User: The target is a reactive intermediate/imine deaminase from a Marinimicrobia bacterium: MPKEVHHPAGSHVAGPYSPAVSAGDLVFTAGQVPLDPETGKLVEGDFKTRVRQTLDNLSNLLQSAGSSMDQAVKVTVYLTDLSRFAEINKVFSDYFPKEPPARSAVQVSKLPLDADIEIECIAVRKK

The starting antibody Fv, numbered sequentially along each chain, is: VH: EVQLVESGGGLVQPGGSLRLSCAASGFTFSVYVMHWVRQAPGKGLEWVAVIFAEFDVTAYADSVKGRFTISADTSKNTAYLQMNSLRAEDTAVYYCARGGPYRKSPMKYWGQGTLVTVSS VL: DIQMTQSPSSLSASVGDRVTITCRASQDISNELAWYQQKPGKAPKLLIYSASTLQSGVPSRFSGSGSGTDFTLTISSLQPEDFATYYCQQYDDLPLTFGQGTKVEIK

Co-folded model of the target and the binder:
């Protein structure tokens, strides 16, 4: 089961980890935060804007790893404030309008860069 | 660079049919939603349809439901608008536009438009 | 359907003026609002999305504000190239809908 590392152009990696790794048919992503790929800083705006940016970053990463959002099988959402969980569902329904992946959501004390959301994904590689 | 080029517009009689094409380049076609938006002469913009090809999801404005069909051929990086049972009020410039990787998204890239005229 | 009402329908202003265009949604659309500029014979161009986020490559004299039902596009110092029609558009729910447009004329 060969391991393959994916490091797309413009990804912001600040430590000893790969943006995505595939093994066989599965792709595993690093947690994505709402970084603006143009500036390298967290996007300004409301919580829904940060959720969209995080999912856009995930979509771009999956594409670079030979996958896509429609091939996602598991998504894990880390939040610093779980009371905001309902705000995520509308955004997710637009990103996953059909056959959405399995999902976990969990509150954590702190996220990298003082982000309020981080999302990681397991997906299937496209043939 | 992202480019969108519409074609297939022309003059057609009421009740007729026409197929518009939107040839796309510069991005992974299936990942982003593609919209059709029309503008009647001297009038404002009207959203017509959207396709999210990787999920096989579509939606339509009420004014065109049952008459128009949006589709995509990802192997040709092309979106289509099949327009049947055309009416005079369908006369417009038809634009294709690319949104984000989510169904209800704003339209960042636009083609030049193609004119459809429905008259007897 | 969510109706979008723009005001004014047209305006005339001088180079250097501050121009404000408003857009009202018939229901709460959160920040799901975009602004487009369209010049005669050209396709629309995205200026603002998420109510206030400036699209890349758009001059900083353009800004957007608002949330819920009331939204504003501001041009802080009108330039000759800003002569155009401006449209707001909601993307909170299908069908996606545009305002009727605001024509900005330079005196």
């Amino acid at each position: 089961m060969p391991k393959e590392v994916h490091h797309p152009a413009g990804s912001h990696v600040a430590g000893p980890y790969s943006p995505a790794v595939s093994a066989g048919d599965l792709v595993f992503t690093a947690g994505q935060v709402p970084l603006d790929p143009e500036t390298g800083k967290l996007v300004e705006g409301d919580f829904k804007t940060r959720v969209r940016q995080t999912l856009d970053n995930l979509s771009n990463l999956l594409q670079s790893a030979g996958s896509s959002m429609d091939q996602a099988v598991k998504v894990t959402v880390y939040l610093t404030d779980l009371s905001r969980f309902a705000e995520i569902n509308k955004v997710f329904s637009d990103y996953f309008p059909k056959e959405p992946p399995a999902r976990s959501a969990v509150q954590v004390s702190k996220l990298p860069l003082d982000a309020d959301i981080e999302i990681e994904c397991i997906a299937v590689r496209k043939k | 660079e992202v480019q969108l080029v519409e074609s297939g517009g022309g003059l057609v009689q009421p009740g007729g049919s026409l197929r518009l094409s939107c040839a796309a380049s510069g991005f992974t076609f299936s990942v982003y939603v593609m919209h059709w938006v029309r503008q009647a002469p001297g009038k404002g913009l009207e959203w017509v349809a959207v396709i999210f090809a990787e999920f096989d999801v579509t939606a339509y404005a009420d004014s065109v439901k049952g008459r128009f069909t949006i589709s995509a051929d990802t192997s040709k990086n092309t979106a289509y608008l099949q327009m049947n049972s055309l009416r005079a009020e369908d006369t417009a410039v038809y634009y294709c536009a690319r949104g984000g990787p989510y169904r209800k998204s704003p339209m960042k890239y636009w083609g030049q438009g193609t004119l459809v005229t429905v008259s007897s | 359907d969510i109706q979008m009402t723009q005001s004014p329908s047209s305006l005339s202003a001088s180079v250097g003026d501050r121009v404000t265009i408003t857009c009202r949604a018939s229901q709460d659309i959160s920040n799901e609002l975009a602004w487009y500029q369209q010049k005669p014979g050209k396709a629309p161009k995205l200026l603002i999305y998420s109510a206030s986020t400036l699209q890349s490559g758009v001059p900083s004299r353009f800004s957007g504000s608002g949330s819920g039902t009331d939204f504003t596009l501001t041009i802080s110092s009108l330039q000759p190239e800003d002569f155009a029609t401006y449209y707001c558009q909601q993307y909170d729910d299908l069908p996606l809908t545009f305002g009727q447009g605001t024509k900005v004329e330079i005196k």

Model: Every structure and binding outcome here comes from computation rather than experiment.

User: VH Tyr102 rests against target Arg52, Asp94 and Tyr95, while VH Lys104 salt-bridges target Asp94 near Lys90. Which way does affinity move with VH Tyr102→Ser + VH Lys104→Tyr?

Model: Predicted affinity stays about level, so the starting design remains the parent. VH Ser102 loses target Arg52, while VH Tyr104 trades the salt bridge for a backbone hydrogen bond to that arginine. Relief of repulsion from target Lys90 may offset the losses.

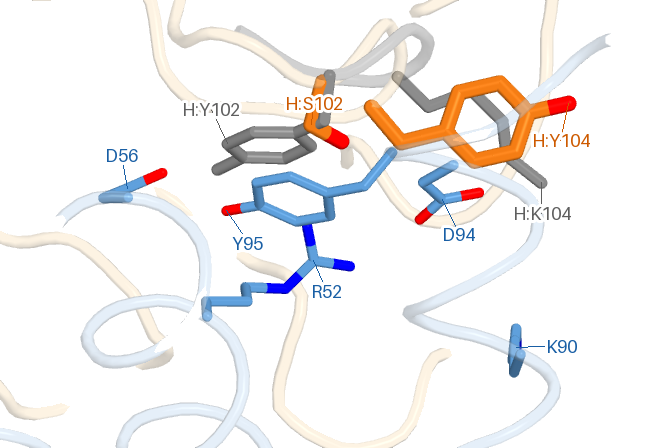
VH Tyr102→Ser + VH Lys104→Tyr, with old side chains gray, new ones orange, and target Arg52, Lys90, Asp94 and Tyr95 blue. Dashes in these pictures mark polar contacts in a single prediction; the text counts only contacts that most of the models share.

User: VL Asn31 hydrogen-bonds to target Asp46 and Thr49, and VL Glu32 salt-bridges target Lys48 and Arg52. Is VL Asn31→Ala + VL Glu32→Tyr an upgrade or a downgrade?

Model: A large predicted downgrade, with no reliable placement on the target. Losing those polar partners probably hurts, though this candidate cannot separate the substitutions.

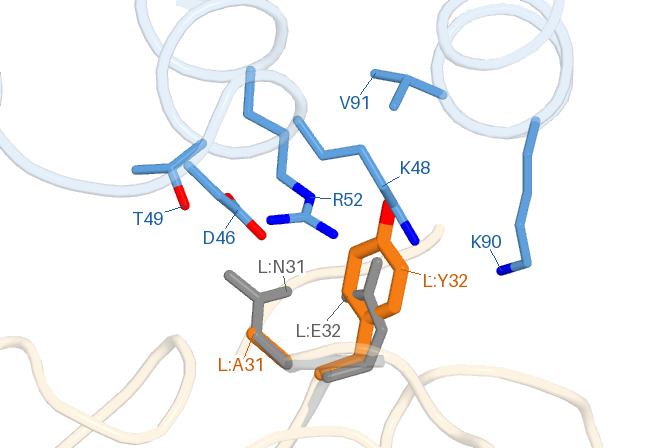
VL Asn31→Ala + VL Glu32→Tyr overlaid on the parent's pose, near target Asp46, Lys48, Thr49 and Arg52.

User: VL Ser30 hydrogen-bonds to target Lys48. Does VL Ser30→Asp retain less affinity than the parent?

Model: Yes, it is predicted to retain less. Aspartate looks complementary to lysine, but the binding geometry is uncertain and the contacts offer no explanation.

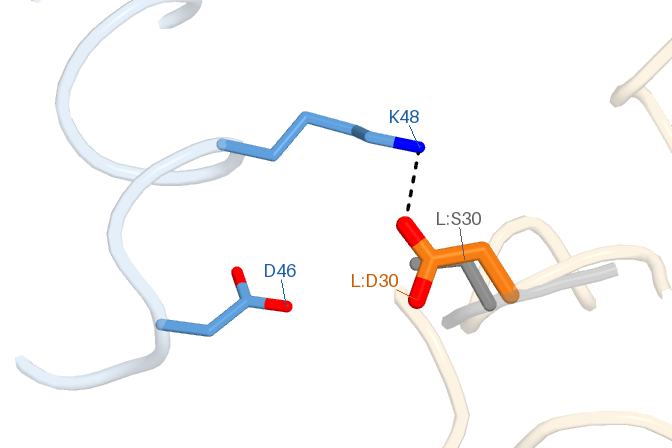
VL Ser30→Asp beside target Asp46 and Lys48.

User: VH Ser30 only grazes target Lys126. Where does VH Ser30→Glu take affinity?

Model: Upward in the predictions, and this candidate becomes the parent. The longer, acidic side chain forms a salt bridge with target Lys126, the likely source of the gain. Elsewhere, VH Tyr32 gains packing against target Gln63, and VH Phe55 loses target Met69.

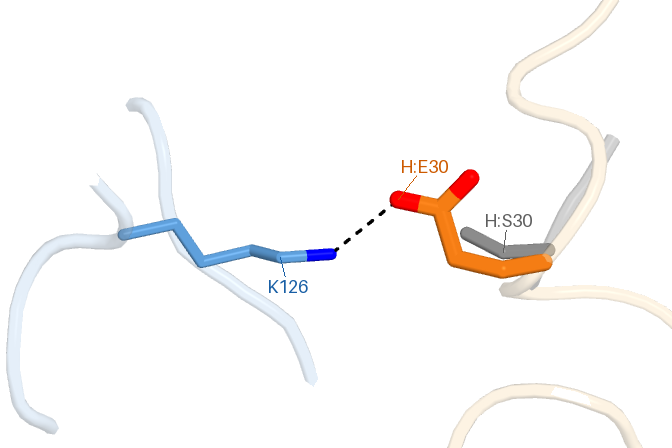
VH Ser30→Glu beside target Lys126.

User: VH Tyr32 hydrogen-bonds to target Asn60 and Gln63 and leans on the latter. Is VH Tyr32→His a step up or down?

Model: A predicted step down. Histidine keeps no stable target contact, perhaps because it is too short to reach that helix. VH Glu54 also loses its hydrogen bond to target Ser68.

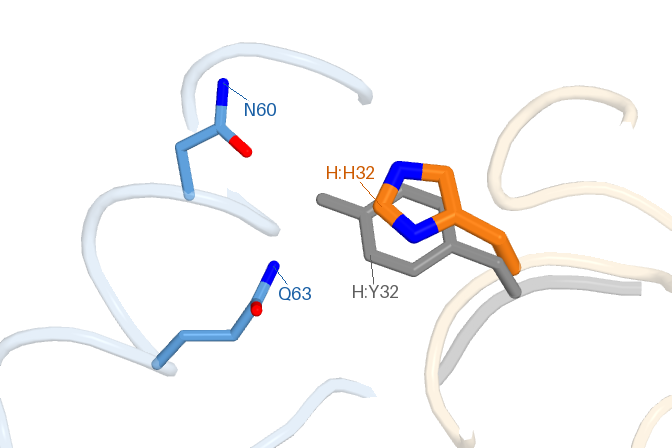
VH Tyr32→His near target Asn60 and Gln63.

User: Does VH Tyr32→Asp, replacing the same partner of target Asn60 and Gln63, retain less affinity than the parent?

Model: Yes, far less by prediction, and the complex has no dependable arrangement. Aspartate probably lacks both the ring's packing surface and its reach.

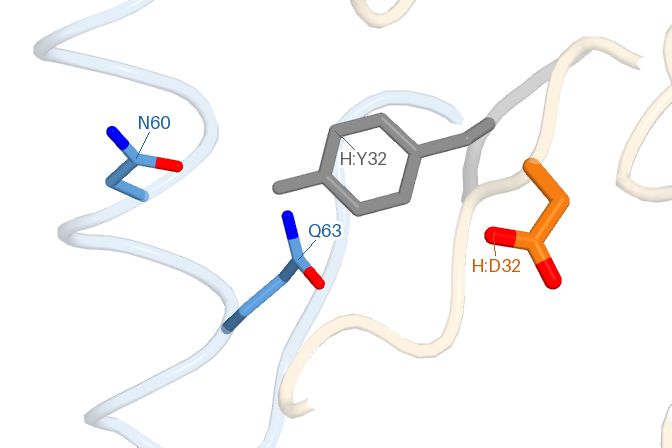
VH Tyr32→Asp near target Asn60 and Gln63.

User: VH Asp56, in CDR-H2, just brushes target Lys98. Which way does affinity go with VH Asp56→Tyr?

Model: Downward, as modelled. Tyrosine makes equally little contact, so packing does not explain it. A longer-range attraction to the lysine may be lost.

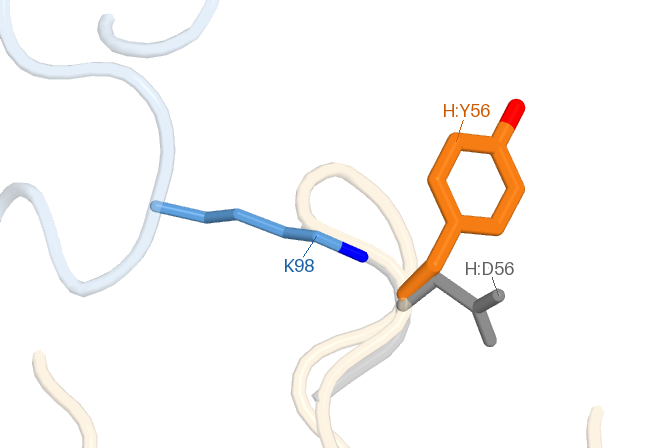
VH Asp56→Tyr beside target Lys98.

User: VH Glu54 hydrogen-bonds to target Ser68 and lies against the like-charged Asp70. VL Asp92 holds target Lys90 through a salt bridge and a backbone hydrogen bond. Is VH Glu54→Thr + VL Asp92→Trp an upgrade or a downgrade?

Model: A predicted downgrade. VH Thr54 hydrogen-bonds to target Asp70 instead. VL Trp92 keeps the backbone bond but swaps the salt bridge for packing. Losing that charge pair may outweigh the eased repulsion, though either substitution could be responsible.

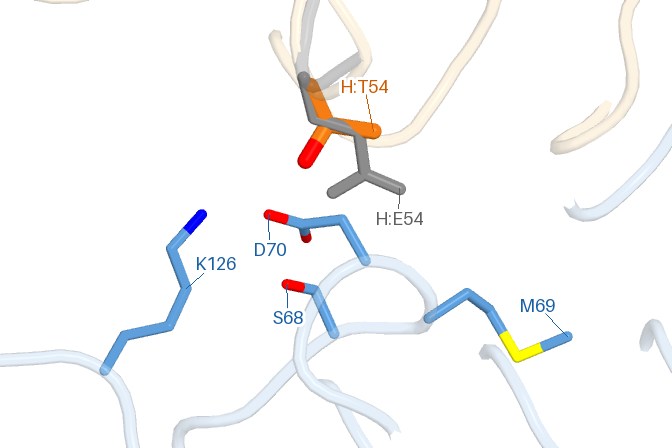
VH Glu54→Thr among target Ser68, Met69, Asp70 and Lys126.

User: In this parent, VL Glu32 salt-bridges target Arg52. Does VL Glu32→Tyr alone leave less affinity?

Model: Yes, far less is predicted, with no trustworthy pose. This substitution is damaging even with VL Asn31 intact, suggesting that the target's basic patch needs an acidic partner here.

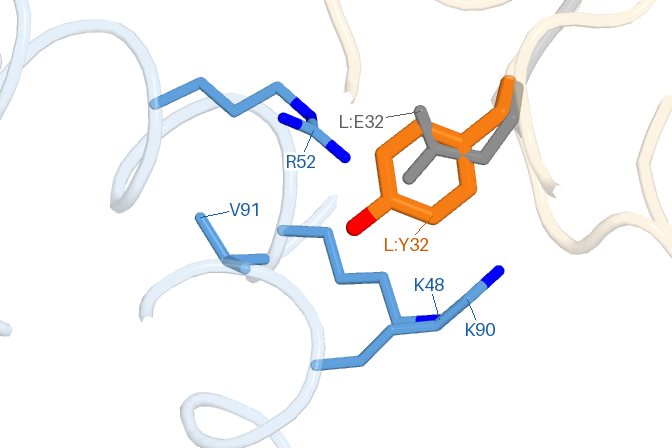
VL Glu32→Tyr overlaid on the parent's pose, near target Lys48, Arg52 and Lys90.

User: Back at the contact with target Asn60 and Gln63, where does VH Tyr32→Ser move affinity?

Model: Sharply downward in the predictions, leaving the placement unresolved. Histidine, aspartate and serine all fall short, so polarity alone apparently cannot replace a hydroxyl carried on a long aromatic side chain.

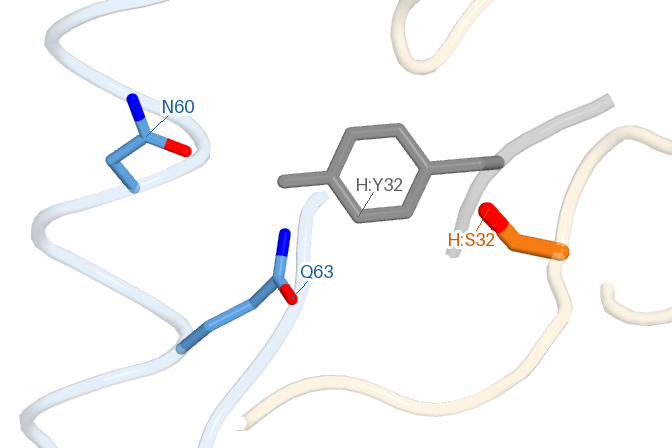
VH Tyr32→Ser near target Asn60 and Gln63.

User: VH Phe52 sits against target Pro97. Is VH Phe52→Arg a step up or down?

Model: A large predicted step down, without a credible docked structure. Aromatic rings stack well on proline, and a flexible, charged arginine probably cannot reproduce that fit.

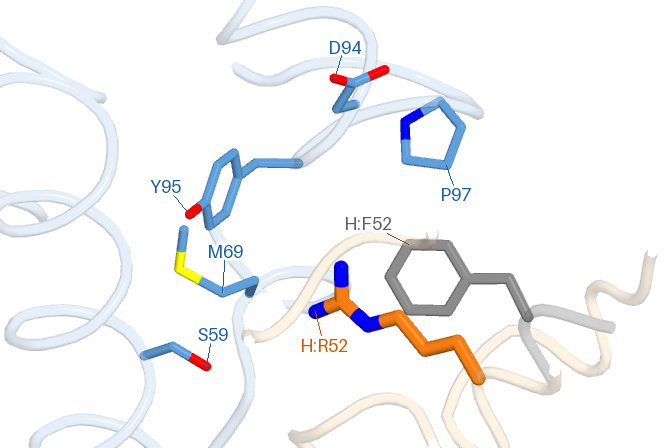
VH Phe52→Arg near target Met69, Tyr95 and Pro97.

User: VH Arg103, in CDR-H3, meets target Asp94 through packing, a salt bridge and a backbone-to-backbone hydrogen bond. Does VH Arg103→Leu retain less affinity than the parent?

Model: No, it is predicted to hold far more, and it becomes the parent. Leucine gives up the salt bridge but keeps the packing and backbone bond. VH Lys104 adds a backbone hydrogen bond to target Asp94, and VH Phe55 gains target Met69 and Tyr95, while VH Tyr32 and VH Pro101 lose some packing. With VH Lys104 already pairing with that aspartate, the arginine's charge may be dispensable, and leucine may let the loops seat better.

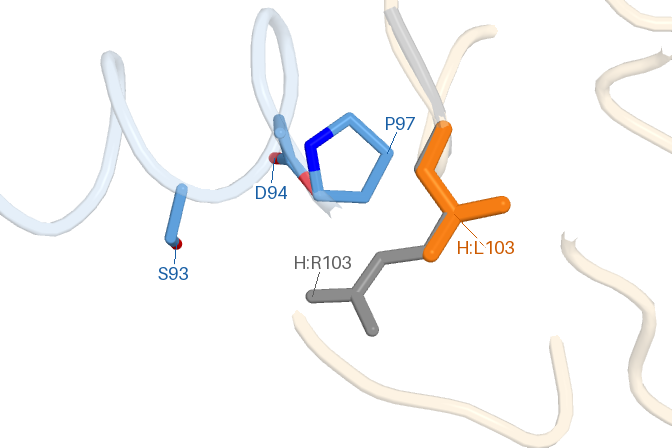
VH Arg103→Leu beside target Ser93, Asp94 and Pro97.

User: VH Thr28 hydrogen-bonds to target Gln63. Which way does affinity move with VH Thr28→Asn?

Model: Essentially nowhere, by prediction, so the parent stays. Asparagine makes an equivalent bond, although VH Tyr32 loses its own to target Gln63. Either small polar residue seems adequate.

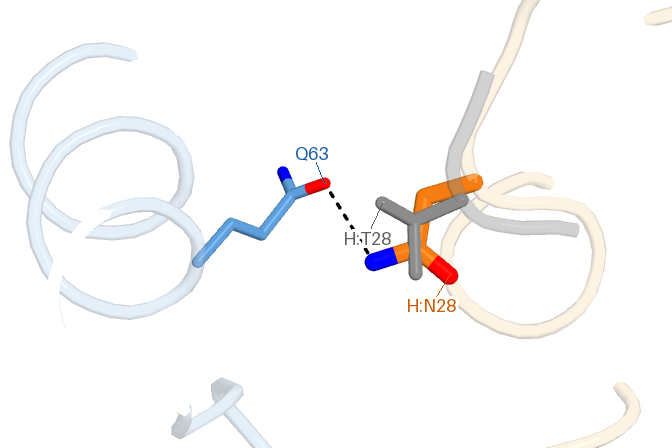
VH Thr28→Asn beside target Gln63.

User: VH Val31 rests on target Gln63, and VL Ser50 scarcely reaches target Thr49. Is VH Val31→Phe + VL Ser50→Arg an upgrade or a downgrade?

Model: A computed downgrade. VH Phe31 adds contact with target Ser68, VL Arg50 lies against target Thr49, and VH Glu54 bonds to the backbone of target Met69 and Asp70. However, VH Thr28 and VH Tyr32 lose their hydrogen bonds to target Gln63. Added bulk at either site may shift CDR-H1.

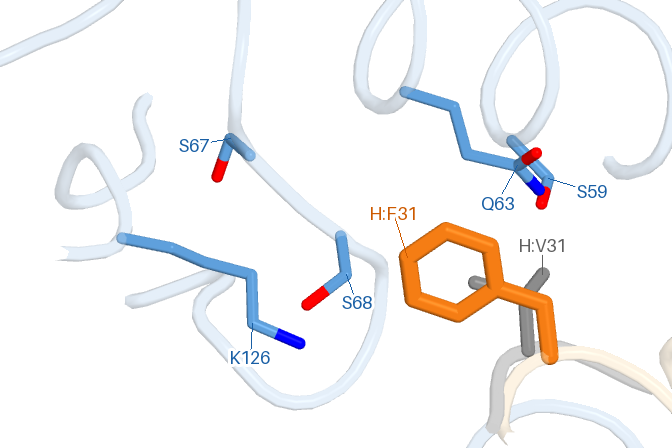
VH Val31→Phe near target Ser59, Gln63 and Ser68.

User: VH Pro101 contacts target Ser59, and VL Ser30 hydrogen-bonds to target Lys48. Does VH Pro101→Lys + VL Ser30→Asp retain less affinity than the parent?

Model: No, it is predicted to hold more, and both substitutions carry forward. VH Lys101 lies along target Asp56, hydrogen-bonding to its backbone and to target Asn60. VL Asp30 salt-bridges target Lys48. VH Glu54 shifts its hydrogen bond from target Ser68 to the Met69 backbone, while VH Thr28 and VH Tyr32 lose theirs to target Gln63. Since VL Ser30→Asp alone fares worse on the starting design, the lysine may drive the gain, but the different parent leaves that unproven.

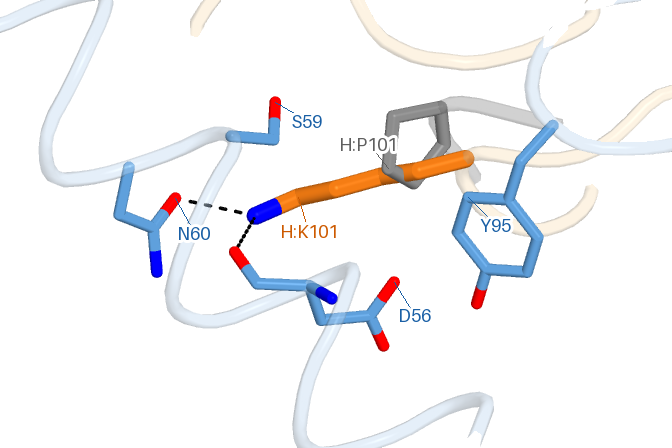
VH Pro101→Lys among target Asp56, Ser59, Asn60 and Tyr95.

User: VH Glu54 now touches target Ser68, Met69 and the like-charged Asp70, bonding to the Met69 backbone. Where does VH Glu54→Tyr take affinity?

Model: Downward, as modelled. Tyrosine hydrogen-bonds to target Gln63 and still touches Ser68 and Asp70, but loses the Met69 contacts. These may matter more than removing the repulsion.

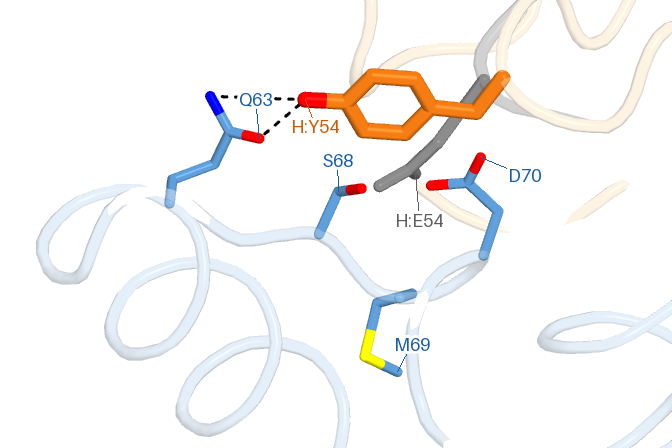
VH Glu54→Tyr among target Gln63, Ser68, Met69 and Asp70.

User: Which design is best overall?

Model: The one carrying VH Ser30→Glu + VH Pro101→Lys + VH Arg103→Leu + VL Ser30→Asp, predicted to bind far better than the start: VH: EVQLVESGGGLVQPGGSLRLSCAASGFTFEVYVMHWVRQAPGKGLEWVAVIFAEFDVTAYADSVKGRFTISADTSKNTAYLQMNSLRAEDTAVYYCARGGKYLKSPMKYWGQGTLVTVSS VL: DIQMTQSPSSLSASVGDRVTITCRASQDIDNELAWYQQKPGKAPKLLIYSASTLQSGVPSRFSGSGSGTDFTLTISSLQPEDFATYYCQQYDDLPLTFGQGTKVEIK

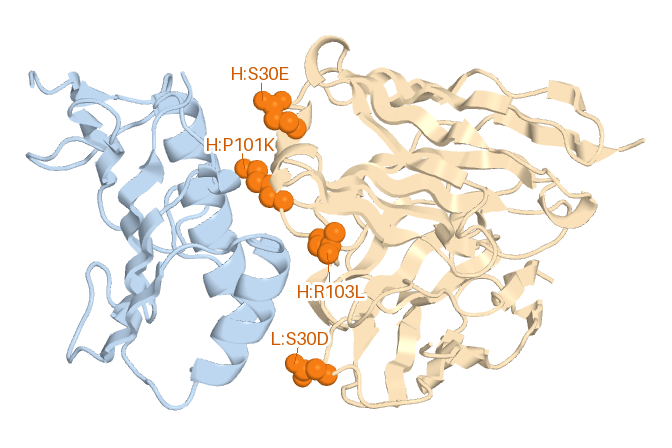
The final complex, with the target pale blue, the binder pale orange and the substituted side chains as orange spheres.

User: What does this target want from a binder?

Model: The predictions favor hydrophobic packing around target Pro97, supplied by VH Phe52, Phe55 and Val57. Beside it, target Asp94 is held by an aromatic VH Tyr102, a nonpolar VH Leu103 and a basic VH Lys104.

They also favor acids facing the target's basic residues: VL Glu32 at target Lys48 and Arg52, VH Glu30 at target Lys126, and probably VL Asp92 at target Lys90. VH Lys101 and VL Asp30 are supported only as a pair.

The predictions argue against shortening VH Tyr32, putting arginine at VH 52, or replacing VL Glu32, VH Glu54 or VH Asp56 with tyrosine. Extra bulk at VH 31 and VL 50 together is also disfavored, despite the added contacts.